# Side-chain substitutions in a minibinder against IalB

The site considered here on invasion associated locus B (IalB) protein from Pleomorphomonadaceae poses a mixed chemical problem. Its β-strands expose aromatic and aliphatic side chains, with acidic and basic groups close by. A binder must cover the nonpolar surface while accommodating charges of both signs. All structures and outcomes below come from a structure prediction model, and none has been tested experimentally.

Target sequence: MNGRTLATALILLVGAATTATAQTPTLLEQQGDWAAYGYTAGGGKVCYIISQPKASEPKGVNRDPIYMFVTNRPKEGVNHEISVITGYPYKEGSKTTIKIGSDTFVLFTKEDGAWVENAAEEARMITSMRAGADMVVSGTSRRGTVTTDTYSLKGVTAALKRIDTECR

Starting sequence of the 79-residue binder: MNFLEGEKIFEEKKDGVVLYIYQRGAAFGVAVWDKSDKKAKKARIKYFAAPLITEEKLLEKAYDYFEEIKEELEKEKNQ

Predicted complex (target, then binder):
């Protein structure tokens, strides 16, 4: 007696509500302590440079990864947009202070991110970054802890040149 | 500033809460808000560095954050 098993072809429901396109950035080059990346989104190029702090205070705290970026999105008219991911949620209403030599810059905060408020201050900060050796970023956590992150500016000028060439 | 401005990657509405993932330049944003907040004025956001996270890990971290914020929203309603 032949046993028959009806094999039902199961269509794998691969998260039909979750299909999305994420663009993987391409490393363009590493310049000192700054890496330049690029990708294409919405038919336009996006480029940025990224670095992490060389030193962070206080030590021994549980903190998510910390980064600074400078981004060009020429199709959207964005040039040299500075942003910080600080690795914790900022105290609501607090500001981030950035010191480069004798220059001081103030960034507004939202959640774990910080930005320069206007294009004139961004341009002044970019000029200061090109001229400086180090950059010190200070912020205040939701719990009231003050953090200080020190970035190297080695290679920042060359990395900026790469993204200014690639995303113009 | 519109903090949710960027290229949409993923959106899901579950248990009265919205999960929204987008890319803006160097960062992915993961935004979570109560569905009744139609304009997402009180969205909670967590940022991730795009070159340093895979799509699979990003989605994992996004659902972790969704559950965290959902729990906070539930506590607010229950006093």
């Amino acid at each position: 007696m032949n046993g028959r098993t009806l094999a039902t072809a199961l269509i794998l429901l691969v998260g039909a509500a979750t299909t999305a396109t994420a663009q993987t950035p391409t490393l363009l080059e590493q310049q000192g302590d700054w890496a330049a990346y690029g990708y294409t989104a919405g038919g336009g190029k996006v480029c940025y440079i990224i670095s992490q702090p060389k030193a962070s205070e206080p030590k021994g705290v549980n903190r998510d990864p910390i980064y600074m970026f400078v981004t060009n999105r020429p199709k959207e008219g964005v040039n040299h947009e500075i942003s910080v991911i600080t690795g914790y949620p900022y105290k609501e209403g607090s500001k981030t202070t950035i010191k480069i030599g004798s220059d001081t810059f103030v960034l507004f905060t939202k959640e774990d991110g910080a930005w320069v408020e206007n294009a004139a201050e961004e341009a002044r900060m970019i000029t200061s970054m090109r001229a400086g050796a180090d950059m010190v970023v200070s912020g205040t956590s939701r719990r009231g802890t003050v953090t200080t992150d020190t970035y190297s500016l080695k290679g920042v000028t060359a990395a900026l040149k790469r993204i200014d060439t690639e995303c113009r | 500033m519109n903090f949710l401005e960027g290229e949409k990657i993923f959106e899901e509405k579950k248990d009265g809460v919205v999960l929204y993932i987008y890319q803006r330049g160097a960062a992915f944003g993961v935004a979570v808000w109560d569905k009744s907040d139609k304009k997402a004025k009180k969205a909670r956001i967590k940022y991730f560095a795009a070159p340093l996270i895979t799509e699979e890990k990003l989605l994992e971290k996004a659902y972790d954050y969704f559950e965290e914020i959902k729990e906070e929203l539930e506590k607010e309603k229950n006093q």

In the starting model, binder strand 4 runs past target Glu111 and Asp112, and the binder's N-terminal loop rests on target Phe108 and Trp115. The turn after binder strand 2 and the loop after strand 4 meet a group of target tyrosines. Each candidate is made from the incumbent, the best design so far, and compared with it. Substitutions always refer to the binder.

## E7K+I9V+R44K+E55D

With E7K+I9V+R44K+E55D, the candidate is far less likely to bind, by the model, and is discarded. In the starting design, binder Glu7 lies against target Ala41, Ile9 and Glu55 touch target Ala22, and Arg44 forms a salt bridge with target Glu111. One substitution reverses a charge and the others shorten side chains. The candidate has no reliable placement on the target, so its contacts cannot be read, and no single substitution can be blamed.

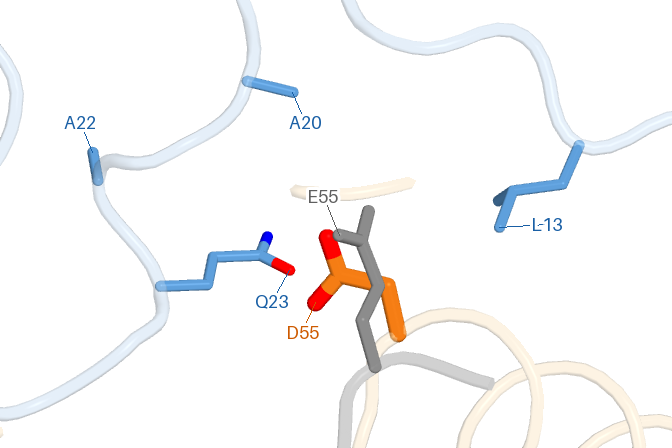
E55D near target Leu13, Ala20, Ala22 and Gln23, with the old side chain in gray, the new one in orange and target residues in blue. Dashes in these pictures mark polar contacts in a single prediction; a bond that most other predictions lack is treated as absent in the text.

## F48L

F48L raises the predicted likelihood of binding, and the candidate becomes the incumbent. Position 48, in binder strand 4, only grazes target Ile85 with either side chain. Leucine keeps the position hydrophobic with less bulk, but the contacts do not explain the gain.

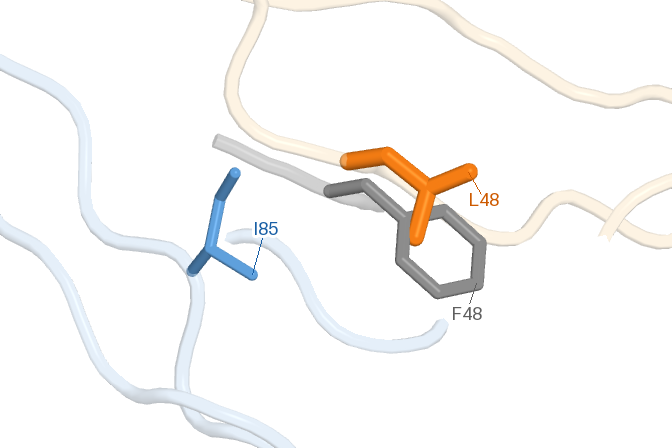
F48L beside target Ile85.

## F3W

The F3W candidate is much less likely to bind in the model and is dropped. In the binder's N-terminal loop, tryptophan meets the same target residues as phenylalanine: Phe108, Lys110 and Trp115. Elsewhere, binder Phe10 loses contact with target Thr19. The larger indole may fit this patch less well, although the retained contacts give little sign of why the penalty is so large.

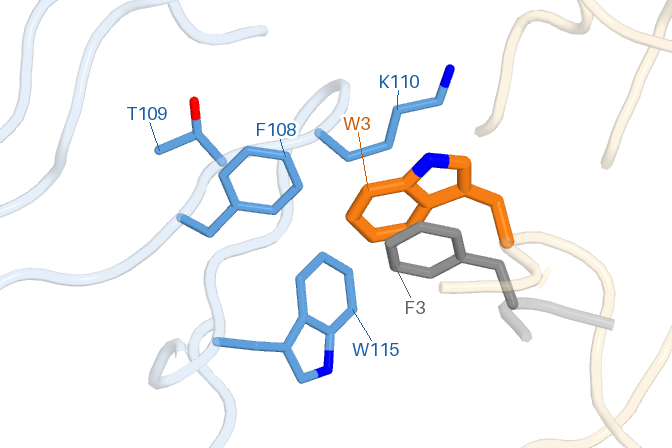
F3W with target Phe108, Thr109, Lys110 and Trp115.

## R24Q

R24Q makes binding far less likely, by the model, and Arg24 stays. This residue of binder strand 2 forms a salt bridge with target Glu81 while lying near the like-charged target Arg73. Glutamine removes both the attraction and the repulsion, and the model no longer settles on a complex. Arginine's charge or reach evidently helps more than the neighboring positive charge hurts.

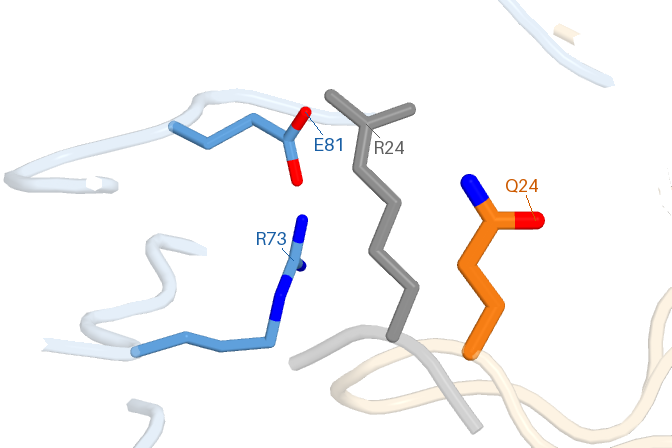
R24Q near target Arg73 and Glu81.

## L58I

By the model, L58I leaves the binder less likely to bind, and it is not kept. Neither side chain at this position in the binder's helix contacts the target consistently, but binder Phe10 loses its contact with target Thr19. β-Branched isoleucine suits helices less well than leucine, so the cost may arise within the binder.

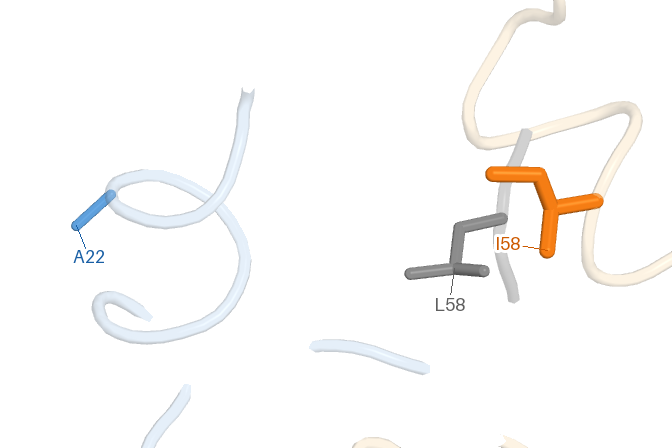
L58I with target Ala22.

## E7F

E7F lowers the modelled likelihood of binding, so the incumbent stands. In binder strand 1, Glu7 brushes target Ala41 and Gly42, whereas Phe7 brushes target Thr21 and Gln23. Binder Gln23 gains packing against target Gln23, and binder Glu5 is no longer close to the like-charged target Glu76. These apparently helpful changes do not account for the decline; possibly the ring finds too little nonpolar surface to bury itself against.

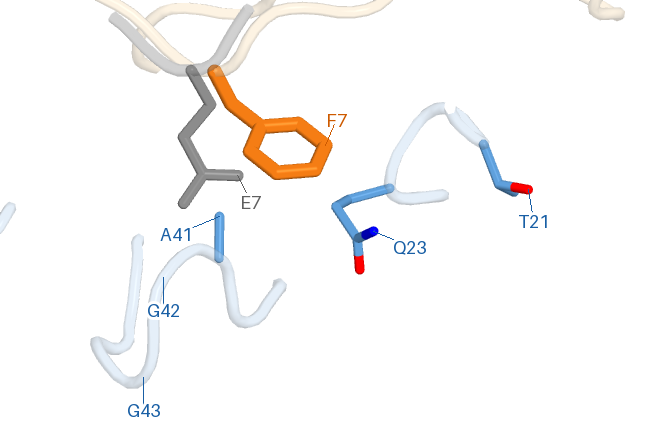
E7F with target Thr21, Gln23, Ala41, Gly42 and Gly43.

## F10M

The F10M candidate is about as likely to bind as the incumbent, by the model, and is not adopted. Phe10, in binder strand 1, rests on target Thr19 and Ala20, while methionine makes no persistent contact. This packing therefore seems dispensable, which suggests that its loss is not the main reason F3W and L58I fare poorly.

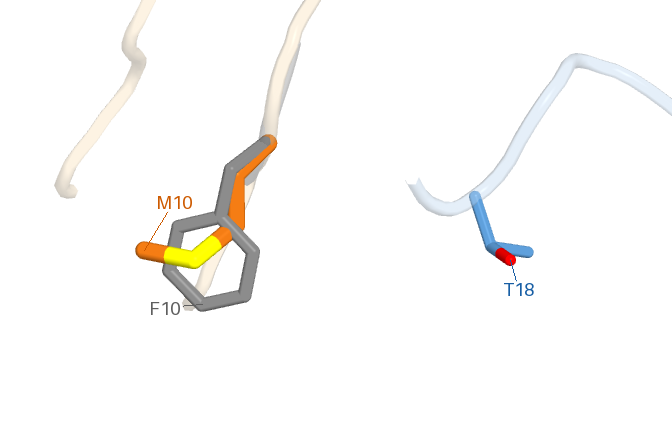
F10M near target Thr18, with the old binder superimposed on the new pose.

## I9L+Q23S+R24M+I45M

For I9L+Q23S+R24M+I45M, predicted binding is far less likely, and the candidate is rejected. In the incumbent, Ile9 lies on target Ala20 and Thr21, and Ile45 on target Glu111. Binder Gln23 hydrogen-bonds to the backbone of target Gln23 and rests against target Tyr39, while Arg24 pairs with target Glu81. The candidate yields no dependable complex. Given R24Q, losing the arginine could be enough, but the other substitutions may contribute.

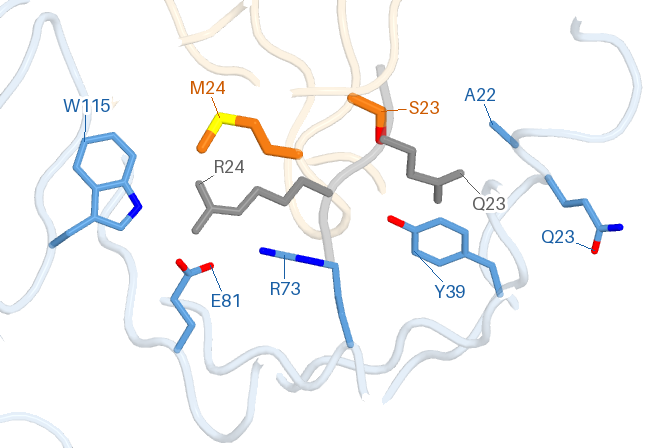
Q23S and R24M with target Ala22, Gln23, Tyr39, Arg73, Glu81 and Trp115.

## A50W

With A50W, the model finds binding less likely, and alanine is retained. Ala50, in the loop after binder strand 4, lightly touches target Pro25 and Tyr48. Tryptophan makes fuller contact with Pro25, but the neighboring binder Pro51 loses its packing on target Tyr48. The bulky ring probably gains its own contact at the expense of the loop's fit.

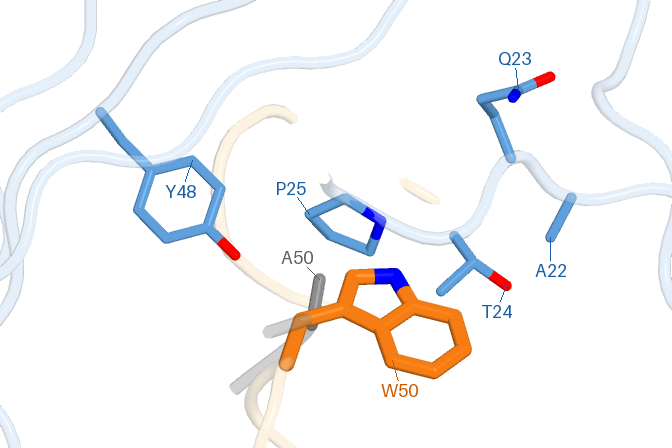
A50W with target Pro25, Tyr48 and nearby residues.

## Y47F

Y47F gives a candidate that is more likely to bind, by the model, and it is carried forward. Both side chains, projecting from binder strand 4, sit against target Ile85, Asp112, Gly113 and Trp115, and the backbone hydrogen bond to Asp112 persists. Only the hydroxyl is removed. A plausible reading is that this largely nonpolar site offers it no partner to repay the loss of water.

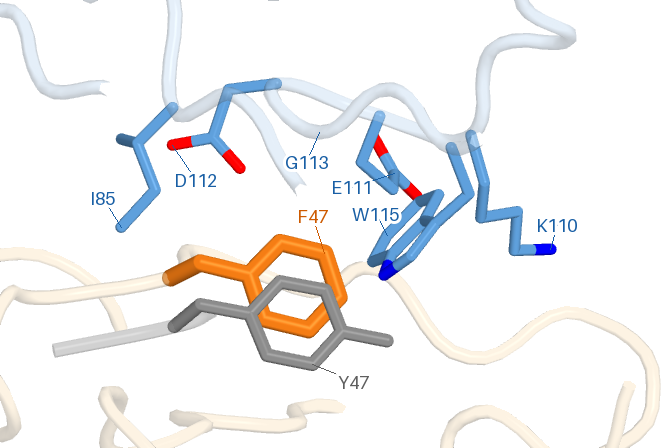
Y47F among target Ile85, Asp112, Gly113 and Trp115.

## R24F+R44Y+A49P+P51H

The R24F+R44Y+A49P+P51H candidate is much less likely to bind, according to the model, and is set aside. It removes the arginines that pair with target Glu81 and Glu111. It also replaces Ala49, which lies on target Tyr67 and Phe69, and Pro51, which lies on target Tyr37, Tyr48 and Ile50. No credible binding arrangement emerges. The result is consistent with a need for Arg24 but does not separate the substitutions.

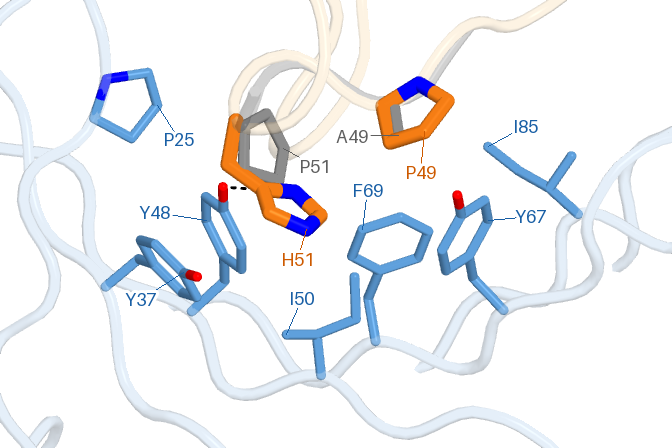
A49P and P51H with target Tyr37, Tyr48, Ile50, Tyr67 and Phe69.

## P51A+L52F

Together, P51A+L52F make binding more likely in the model, and this candidate takes over as incumbent. Ala51 keeps proline's contact with target Tyr37 but gives up Tyr48 and Ile50. Position 52, where leucine only skims target Tyr37, now sets a phenyl ring against target Ile50 and Tyr67. Binder Ala50 also settles onto target Pro25. Removing proline may let the loop adjust as the ring covers hydrophobic surface, though neither substitution is tested alone.

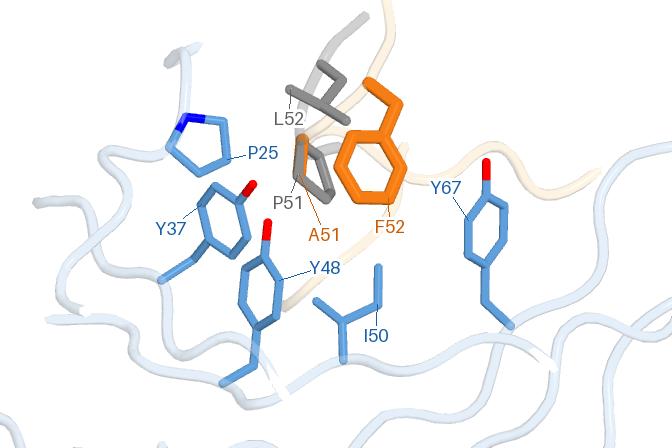
P51A and L52F with target Pro25, Tyr37, Tyr48, Ile50 and Tyr67.

## S36T

S36T leaves the predicted likelihood of binding essentially unchanged, and the incumbent remains. Neither serine nor threonine in this binder loop makes lasting contact with the target, so the added methyl group has little to act on.

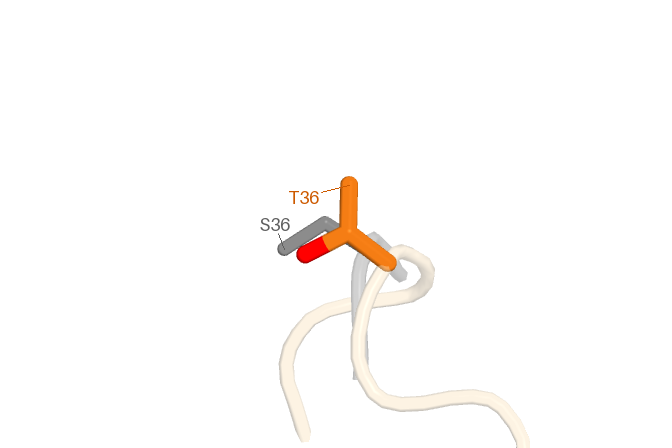
S36T, with no target residue near enough to be drawn.

## S36T+F47M+L48F+K57E

By the model, S36T+F47M+L48F+K57E is more likely to bind, and the whole set enters the incumbent. Met47 keeps the packing on target Ile85, Asp112 and Trp115 and the backbone hydrogen bond to Asp112, losing the contact with Gly113. Position 48 returns to phenylalanine and still only grazes target Ile85. Position 36 and helix position 57 have no regular target contacts before or after.

Flexible methionine may adapt well to its nonpolar site, but the gain belongs to the combination. S36T alone is neutral, and the earlier advantage of Leu48 is either outweighed or dependent on its neighbors.

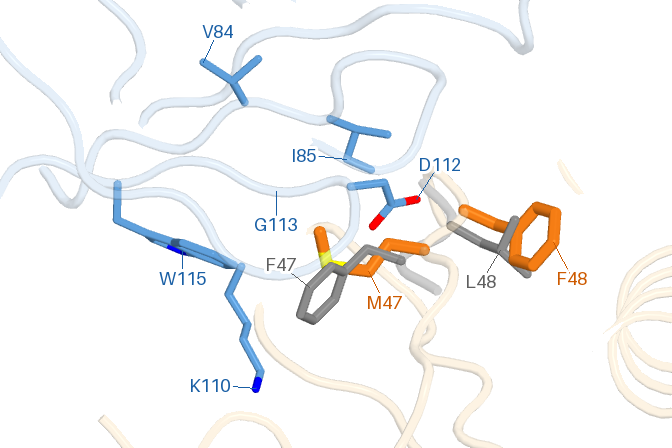
F47M and L48F with target Val84, Ile85, Asp112, Gly113 and Trp115.

## E11Y

With E11Y, the model rates binding about equally likely, and the substitution is not taken up. Position 11 in binder strand 1 does not engage the target consistently as glutamate or tyrosine. An aromatic ring seems to add nothing where it has no partner.

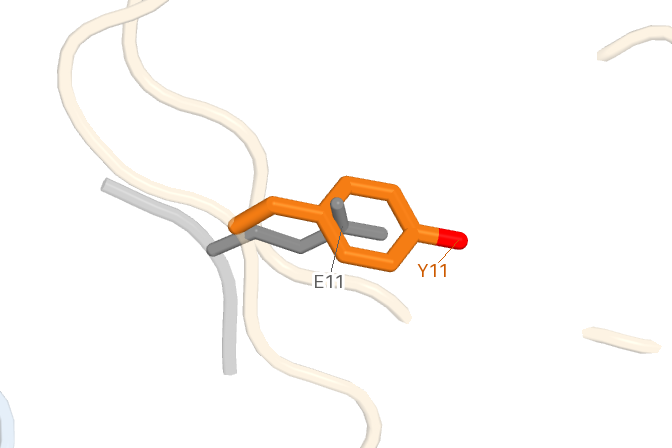
E11Y, with no target residue within drawing range.

## A49P

The A49P candidate is less likely to bind, by the model, and Ala49 stays. Proline touches target Tyr67 and Phe69 just as alanine does. However, it lacks an amide hydrogen and restricts the backbone, so it may strain the end of binder strand 4 even with those contacts intact.

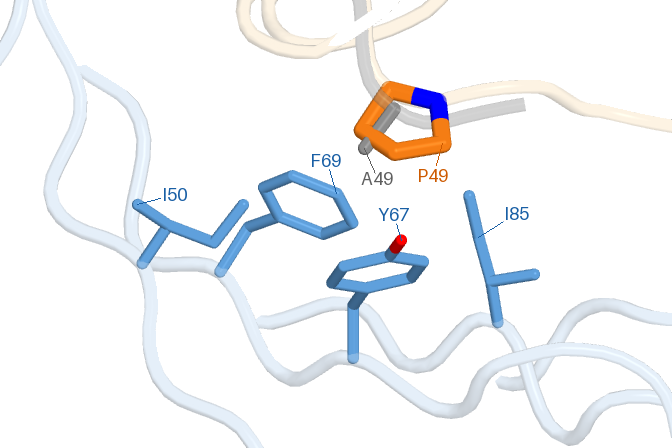
A49P with target Ile50, Tyr67, Phe69 and Ile85.

## Q23E+A51K+E55T+L59A

Q23E+A51K+E55T+L59A sharply reduces the predicted likelihood of binding and is not retained. The binder shifts on the target. Glu23 hydrogen-bonds to target Tyr39 instead of the backbone of target Gln23, while Lys51 still touches target Tyr37. Thr55 trades a glancing contact with target Ala22 for packing on Leu12, and Ala59 and binder Phe10 newly reach target Ile11 and Val14, respectively.

Meanwhile, binder Ile9 and Phe28 leave target Ala22, and Met47 leaves target Trp115. The new contacts with the target's N-terminal segment apparently do not compensate, though the responsible substitution cannot be identified.

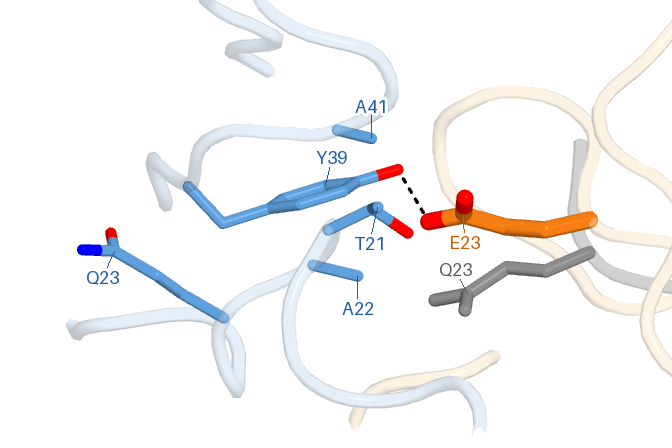
Q23E with target Thr21, Ala22, Gln23, Tyr39 and Ala41.

## The resulting design

The best design is the incumbent established by S36T+F47M+L48F+K57E. It differs from the start by S36T+Y47M+P51A+L52F+K57E. By the model, it is far more likely to bind than the starting design, and its interface is predicted with confidence.

Final sequence: MNFLEGEKIFEEKKDGVVLYIYQRGAAFGVAVWDKTDKKAKKARIKMFAAAFITEEELLEKAYDYFEEIKEELEKEKNQ

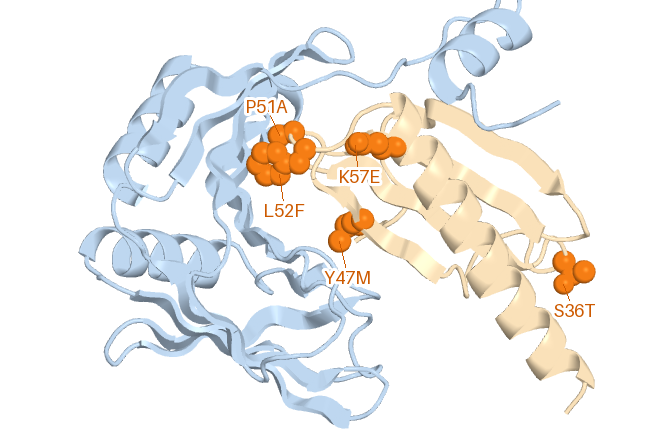
The final complex, with the target in pale blue, the binder in pale orange and side chains that differ from the start as orange spheres.

## What the predictions favor against IalB

The predictions favor nonpolar side chains of suitable size on the target's hydrophobic patches. Binder Met1 and Phe3 cover target Phe108 and Trp115, with phenylalanine strongly preferred to tryptophan at position 3. Position 47, against target Ile85 and Trp115, does better with phenylalanine than tyrosine, and methionine serves in the best combination. Alanines at binder positions 26, 49, 50 and 51 lie close against target Tyr48, Phe69, Tyr67, Pro25 and Tyr37, while binder Phe52 covers target Ile50 and Tyr67.

Among polar residues, Arg24 has the clearest support. Every candidate lacking it loses a reliable pose, although its salt bridge to target Glu81 is not evident in the final model. Binder Arg44 and Lys46 pair with target Glu111 and Asp64, and binder Gln23 bonds to the target backbone, but none is varied alone. Backbone hydrogen bonds link binder positions 25, 45 and 47 to target Tyr39, Glu111 and Asp112, respectively.

The model disfavors removing Arg24 and introducing tryptophan at binder position 3 or 50, phenylalanine at 7, proline at 49 or isoleucine at 58. The substitutions tried at positions 10, 11 and 36 make little predicted difference. An added contact is no guarantee of a better design, especially when it displaces packing already in place.